A binder at this site on a Bacteroidota acylphosphatase faced a surface of mixed chemistry: aliphatic side chains from a helix and a neighbouring strand lay among charged and polar groups that are costly to strip of water. The binder was a nanobody, and both chains were numbered sequentially. All structures were modelled, and every effect on binding came from a computed assessment of the interface rather than an experiment.

Target sequence: MHAEQCVEITVYGKVQGVYFRQSTLQKALELGVRGCVRNRRDGSVNILAAGPADAVIALIAWCRTGPALARVYKVDIEPLDHINEQGFSILRDA

Starting nanobody, the first working design: DVQLVESGGGLVQPGGSLRLSCAASESIADILILAWYRQGPGEQRELVAVIVEDRVKFYADSVKGRFTISRDNAKNMVYLLMSNLRPEDTAVYYCNRYNGTPWGQGTQVTVSS

Predicted starting complex, target first:
């Protein structure tokens, strides 16, 4: 598990308006994961994440639960070749 | 709590292949992250392979290119296909949810040299 892993994570459920984006930022900084998070118009939270495999796995595992007020119904993961973000940021809604 | 029962272990020659199976007592369709671990004699249990949904897979460096994790949600099964086996792959193999409990009894894999 030497190479950096890049994934897109899409979280469905009661996940907007429950501090999901801010909590994701805090978790990503704790894990050393770069990328971004934003709300989508379909009600989902979308995350781009890159980092060591163990950190990315831990972030994905966290997303299945999310912050205390969230109700996560489904998490979709897509592998990515690359992401451009150097830190981790909250982006405007898409 | 999902009960996971490992099977498919055995004695195999170096360079050989083996497929491990893990049968779940309940549906695994909603379990996001499933994994195989192994524990050699006198060693700590180590993570070997991880599958996220049915798409994203991670492997320990020691097994990359030789082992393949998969899952069949319809059959409530997780698999580990092991090829080009080496004596250092000798261990009890366990499947579980990522960071899950409890542990099953595991299945012994022995690669004779």
């Amino acid at each position: 598990m030497h190479a950096e892993q890049c994934v897109e994570i899409t979280v469905y459920g009661k996940v907007q308006g429950v501090y999901f984006r801010q909590s994701t930022l805090q978790k990503a900084l704790e894990l050393g994961v770069r990328g971004c998070v934003r709300n989508r118009r379909d009600g989902s939270v979308n995350i781009l994440a890159a980092g060591p495999a163990d950190a990315v796995i831990a972030l994905i595992a966290w997303c299945r639960t999310g912050p205390a007020l969230a109700r996560v119904y489904k998490v979709d993961i897509e592998p990515l070749d690359h992401i451009n973000e150097q830190g981790f940021s909250i982006l405007r809604d898409a | 709590d999902v009960q996971l029962v490992e099977s498919g272990g055995g004695l195999v020659q170096p360079g050989g292949s083996l497929r491990l199976s893990c049968a779940a007592s309940e549906s695994i369709a909603d379990i996001l992250i499933l994994a195989w671990y192994r524990q050699g004699p006198g060693e700590q249990r180590e993570l070997v392979a991880v599958i996220v949904e049915d798409r994203v897979k991670f492997y320990a460096d020691s097994v990359k290119g030789r082992f393949t994790i998969s899952r069949d949600n319809a059959k409530n099964m997780v698999y580990l296909l092991m090829s080009n086996l080496r004596p250092e792959d000798t261990a009890v193999y366990y499947c579980n949810r990522y960071n899950g409990t409890p542990w099953g009894q595991g299945t012994q894999v022995t690669v004779s040299s």

Ile33Trp, in CDR1, scored far below the starting design. Ile33 had rested against Ile60 and Ala61 of the target helix, whereas the mutant could not be placed with confidence. The indole was probably too bulky for this spot.

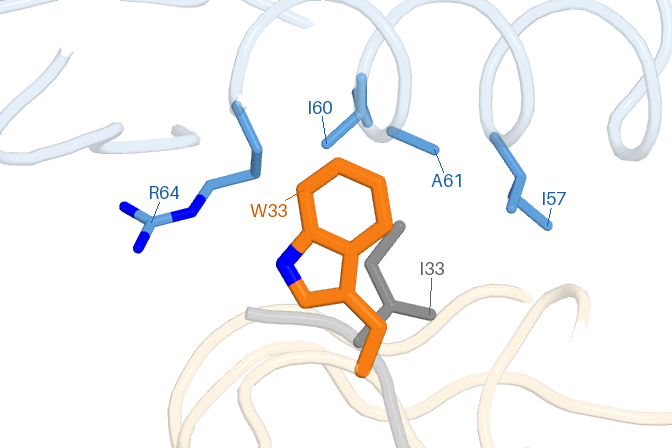
Ile33Trp near target Ile57, Ile60, Ala61 and Arg64, with the old side chain gray, the new one orange and target residues blue. These views use one predicted model apiece and draw its polar contacts as dashes; only those that persist from model to model count as bonds in the text.

With Leu32Glu in CDR1 and Val52His in CDR2, predicted affinity fell sharply. Leu32 had contacted target Arg64 and Val75, and Val52 target Ile60 and Ile77; the mutant gave no reliable complex. Both mutations brought polar groups to largely nonpolar contacts, and either could have been responsible.

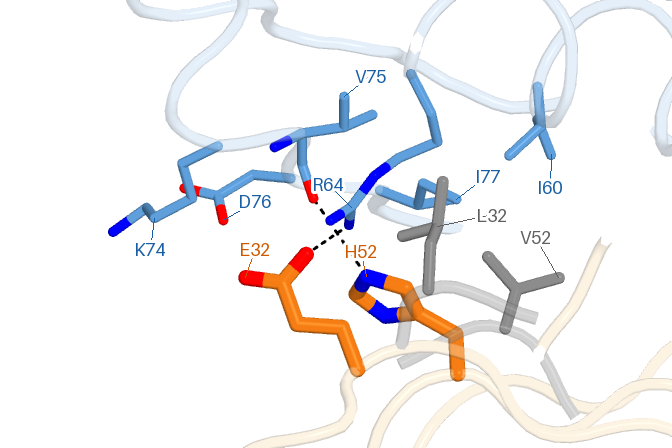
Leu32Glu and Val52His near target Ile60, Arg64, Val75 and Ile77.

Tyr98Arg, in CDR3, was expected to hurt binding severely. The tyrosine had covered target Ile57 and Ala61, and with arginine the binding mode became uncertain. A flexible, charged side chain was presumably a poor substitute for a ring on this hydrophobic stretch of helix.

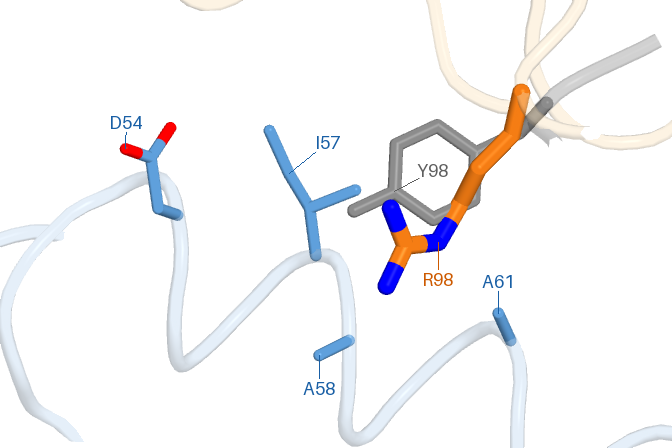
Tyr98Arg beside target Asp54, Ile57, Ala58 and Ala61.

The mutant combining Leu32Tyr with Phe58Tyr, in CDR2, scored far below the working design. Leu32 had lain against target Arg64 and Val75, and Phe58 against Gln5 and Ile57, but no dependable arrangement emerged for the tyrosines. Extra bulk at 32 or a buried hydroxyl at 58 might have interfered.

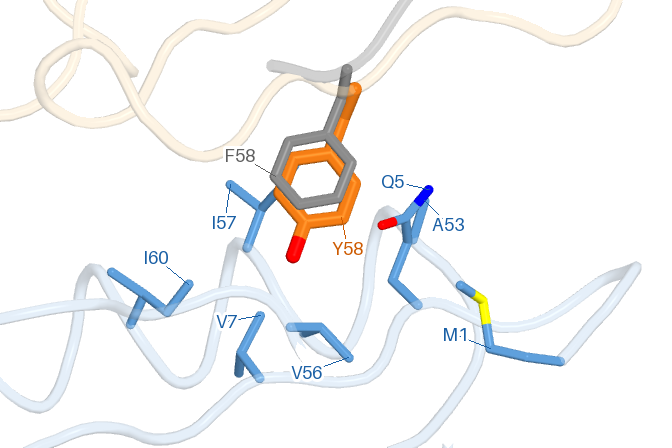
Phe58Tyr among target residues including Met1, Gln5, Ala53 and Ile57.

Pairing Phe58Tyr with Tyr98Ile also lowered predicted affinity greatly. Both original rings had touched target Ile57, and the mutant could not be docked convincingly. Isoleucine may have covered too little of the helix, but Phe58Tyr was never tested alone, so the cause remained open.

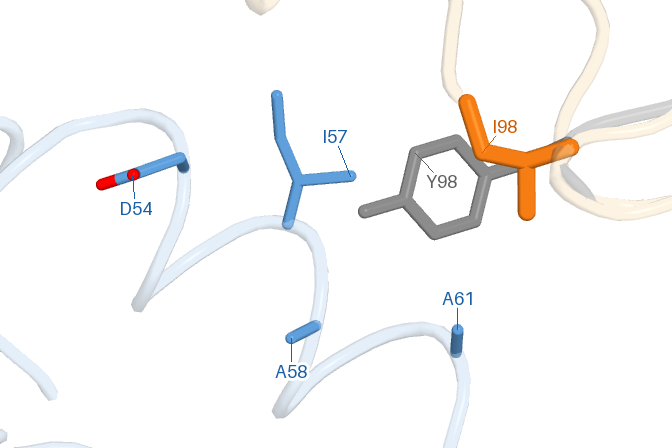
Tyr98Ile, laid onto the earlier design's pose, near target Asp54, Ile57, Ala58 and Ala61.

Arg55Lys with Phe58Ile, both in CDR2, scored above the starting nanobody and became the working design. Lys55 preserved the arginine's salt bridge to target Glu78 and also packed against that residue. Ile58 kept the contacts with target Gln5 and Ile57 and reached Met1, which the binder's Leu47 now touched too. A smaller, branched side chain may have let the target's N-terminus settle closer, although the contributions of the two mutations were not separated.

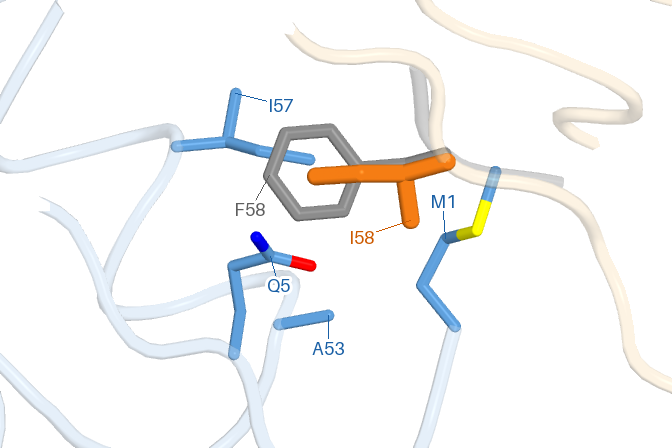
Phe58Ile with target Met1, Gln5, Ala53 and Ile57.

Predicted affinity dropped steeply with Ile33Pro. In the working design, Ile33 met target Ile57, Ile60 and Ala61; the proline mutant had no trustworthy pose. Proline offers less reach and constrains the backbone. Taken with the tryptophan result, this suggested a need for isoleucine's particular size and shape.

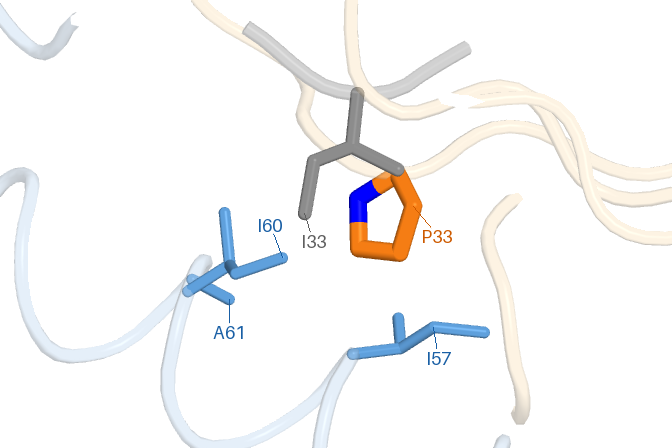
Ile33Pro facing target Ile57, Ile60 and Ala61.

Leu32Ile together with Val56Pro, in CDR2, scored far below the working design. Leu32 had touched target Ile60 and Val75, and Val56 the strand residues Ile77 and Pro79, but the mutant's position was unresolved. Since both replacements were nonpolar, altered branching at 32 or backbone strain at 56 seemed plausible causes.

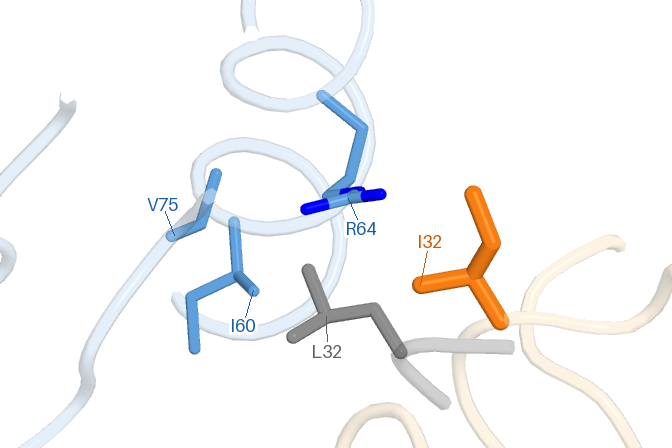
Leu32Ile near target Ile60, Arg64 and Val75.

Val52Glu was expected to weaken binding greatly. Valine had bridged target Ile60 on the helix and Ile77 on the strand, and its replacement left no credible complex. Burying a carboxylate between isoleucines would cost hydration with little in return, a reading consistent with the earlier mutant carrying polar histidine here.

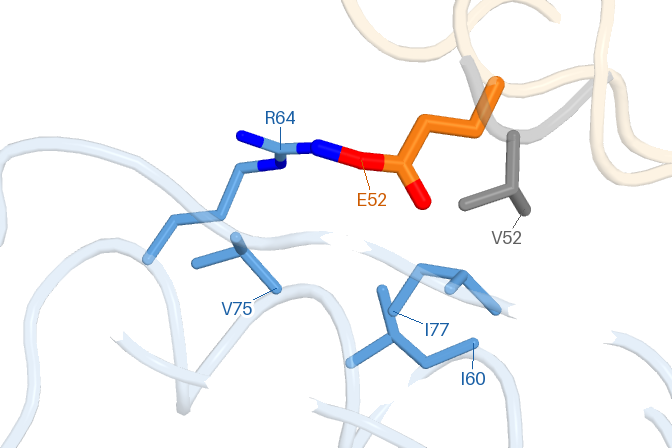
Val52Glu near target Ile60, Arg64, Val75 and Ile77.

Val56Leu raised predicted affinity substantially and was carried forward. Leucine retained valine's contacts with target Ile77 and Pro79 and extended to Gln5. The binder's Lys55 stopped packing against target Glu78, though their salt bridge persisted. The longer side chain probably filled space that valine had left open, without introducing a polar group.

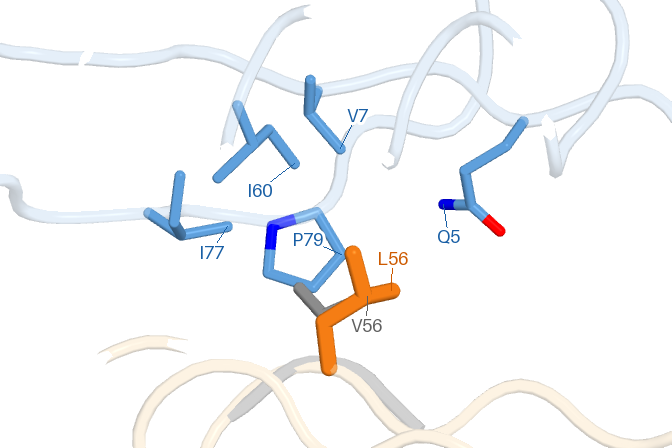
Val56Leu among target Gln5, Val7, Ile60, Ile77 and Pro79.

Leu56Tyr with Tyr59Met, also in CDR2, scored below the new working design. Tyr56 kept the contacts with target Ile77 and Pro79, added Val7, and hydrogen-bonded to Gln5 where leucine had packed against it. Position 59 only grazed target Met1 with either side chain, while the binder's Ile58 lost contact with target Ala53. The larger ring may have displaced its neighbour, but the methionine could also have contributed.

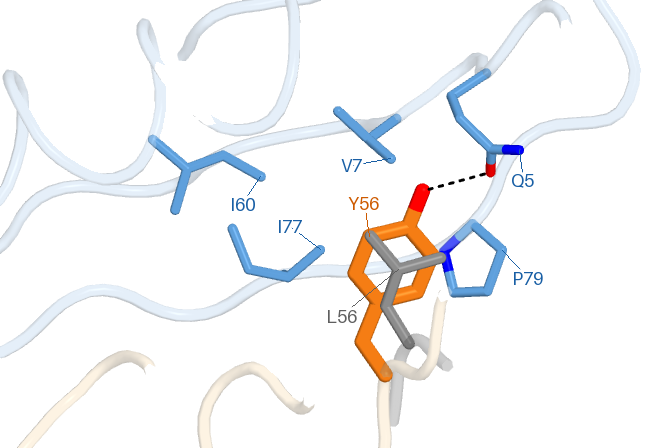
Leu56Tyr among target Gln5, Val7, Ile60, Ile77 and Pro79.

Predicted affinity fell when Glu53Thr, in CDR2, was combined with Ile58Phe. Glu53 had lain against target Asp76, despite their like charges, and hydrogen-bonded to the backbone of Ile77; threonine merely brushed Ile77. Phe58 retained target Gln5, Ala53 and Ile57, but both it and the binder's Leu47 lost Met1. New contacts from Lys55 to target Pro79 and from Leu56 to target Val7 apparently did not compensate. The decline agreed with a preference for isoleucine at 58 without establishing it.

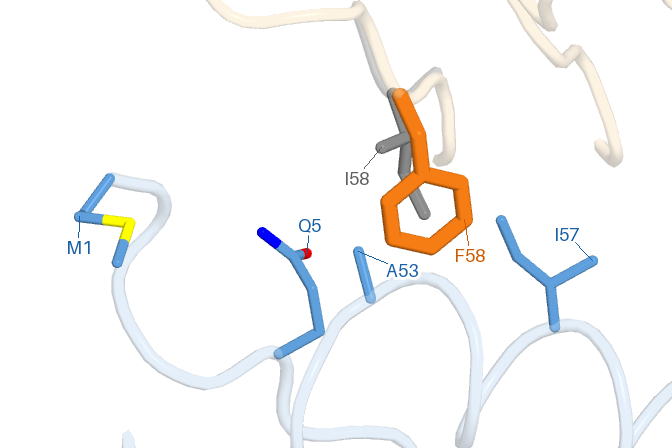
Ile58Phe with target Met1, Gln5, Ala53 and Ile57.

Val50Met, in CDR2, scored far below the working design. Valine had touched target Met1 and Ile57, whereas methionine kept only Ile57. The binder's Leu47 and Ile58 also lost target Met1, and Ile33 lost target Ile60. These scattered losses suggested that the longer side chain wedged the surfaces apart.

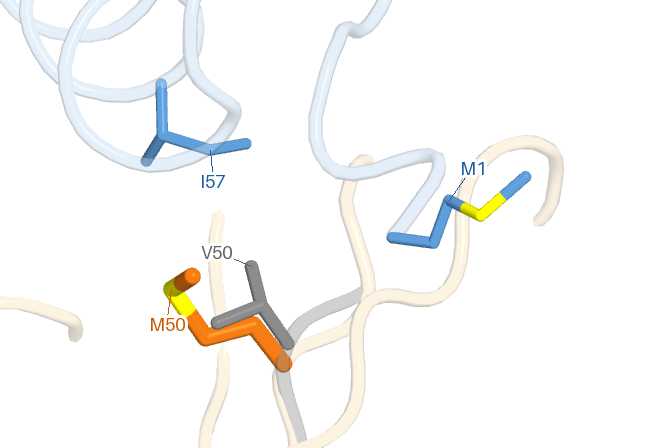
Val50Met beside target Met1 and Ile57.

Val50Arg with Tyr59Arg was expected to hurt considerably. Val50 had sat against target Met1 and Ile57, with Tyr59 just skimming Met1, and the mutant adopted no well-defined pose. A long, charged residue at the apparently cramped position 50 was the likelier cause, though it was not isolated.

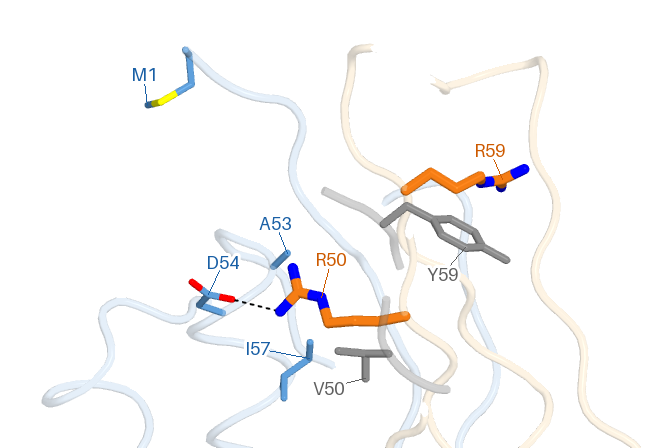
Val50Arg and Tyr59Arg near target Met1, Ala53, Asp54 and Ile57.

A large fall in predicted affinity accompanied Leu32Asp with Lys55Tyr. Leu32 had contacted target Ile60, Arg64 and Val75, and Lys55 had paired with Glu78; the mutant's contacts could not be assigned reliably. The mutations removed both a hydrophobic side chain and the positive partner of a salt bridge, and either loss might have sufficed.

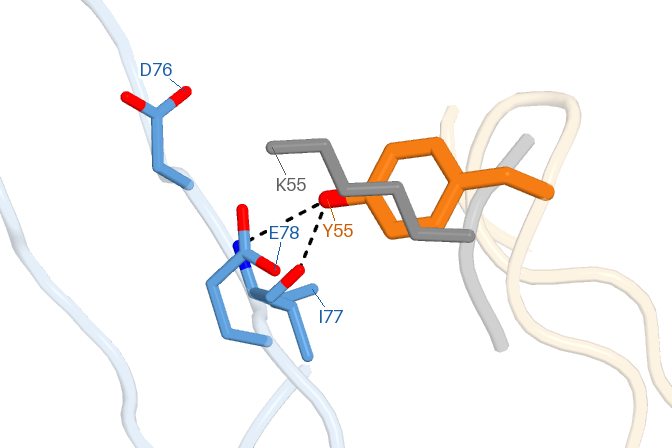
Lys55Tyr near target Asp76, Ile77 and Glu78.

Glu53Leu with Tyr59Thr scored above the working design and was retained. Leu53 touched target Val75, Asp76 and Ile77 only lightly, giving up the glutamate's backbone hydrogen bond but removing its negative charge from beside Asp76. The binder's Lys55 now hydrogen-bonded to the backbone of target Ile77 and packed against that residue. Thr59 made no persistent contact, where tyrosine had grazed target Met1. Relief of repulsion, with lysine taking over the hydrogen bond, could explain the gain. Charge removal was no guarantee, however, since the mutant with Thr53 and Phe58 had scored lower, and neither mutation here was tested alone.

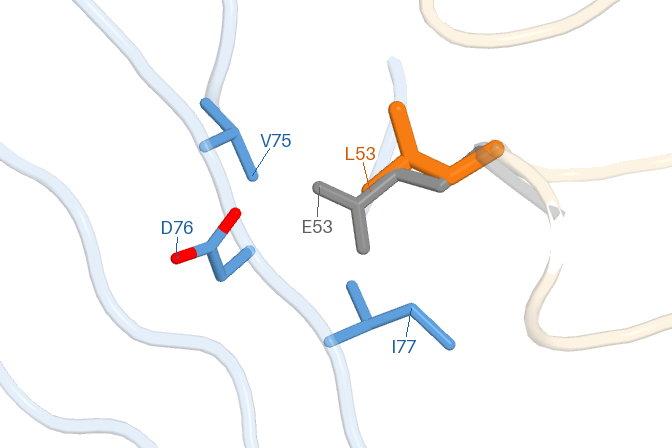
Glu53Leu beside target Val75, Asp76 and Ile77.

This mutant was the best overall, carrying Glu53Leu, Arg55Lys, Val56Leu, Phe58Ile and Tyr59Thr, all in CDR2. It scored far above the starting nanobody and had a confidently predicted interface, which included a hydrogen bond from framework Asp61 to target His2.

Final sequence: DVQLVESGGGLVQPGGSLRLSCAASESIADILILAWYRQGPGEQRELVAVIVLDKLKITADSVKGRFTISRDNAKNMVYLLMSNLRPEDTAVYYCNRYNGTPWGQGTQVTVSS

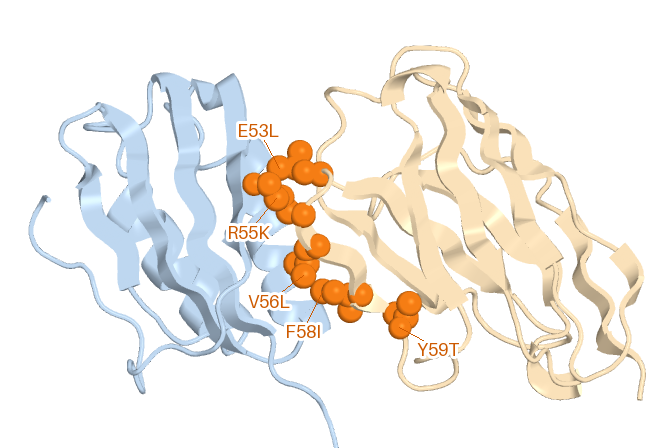
The final complex, with the target pale blue, the binder pale orange and side chains that differ from the start as orange spheres.

Overall, the predictions favored closely fitted, nonpolar coverage of target Ile57, Ile60, Ala61, Val75 and Ile77. In the binder, this meant keeping Leu32, Ile33 and Tyr98 against the helix, small valines at 50 and 52, and aliphatic Leu56 and Ile58 reaching toward target Gln5. Leucine at 56 was the only gain traced to a single mutation. At the acidic edge, the preferred design placed lysine at 55 to pair with target Glu78 and the Ile77 backbone, and an uncharged leucine at 53 near Asp76, while position 59 contributed little direct contact. The predictions argued against added bulk at 33 or 50, proline at 33, and charge at 52 or 98. Replacements of Leu32, and proline or tyrosine at 56, were also disfavored, although those were seen only alongside other mutations.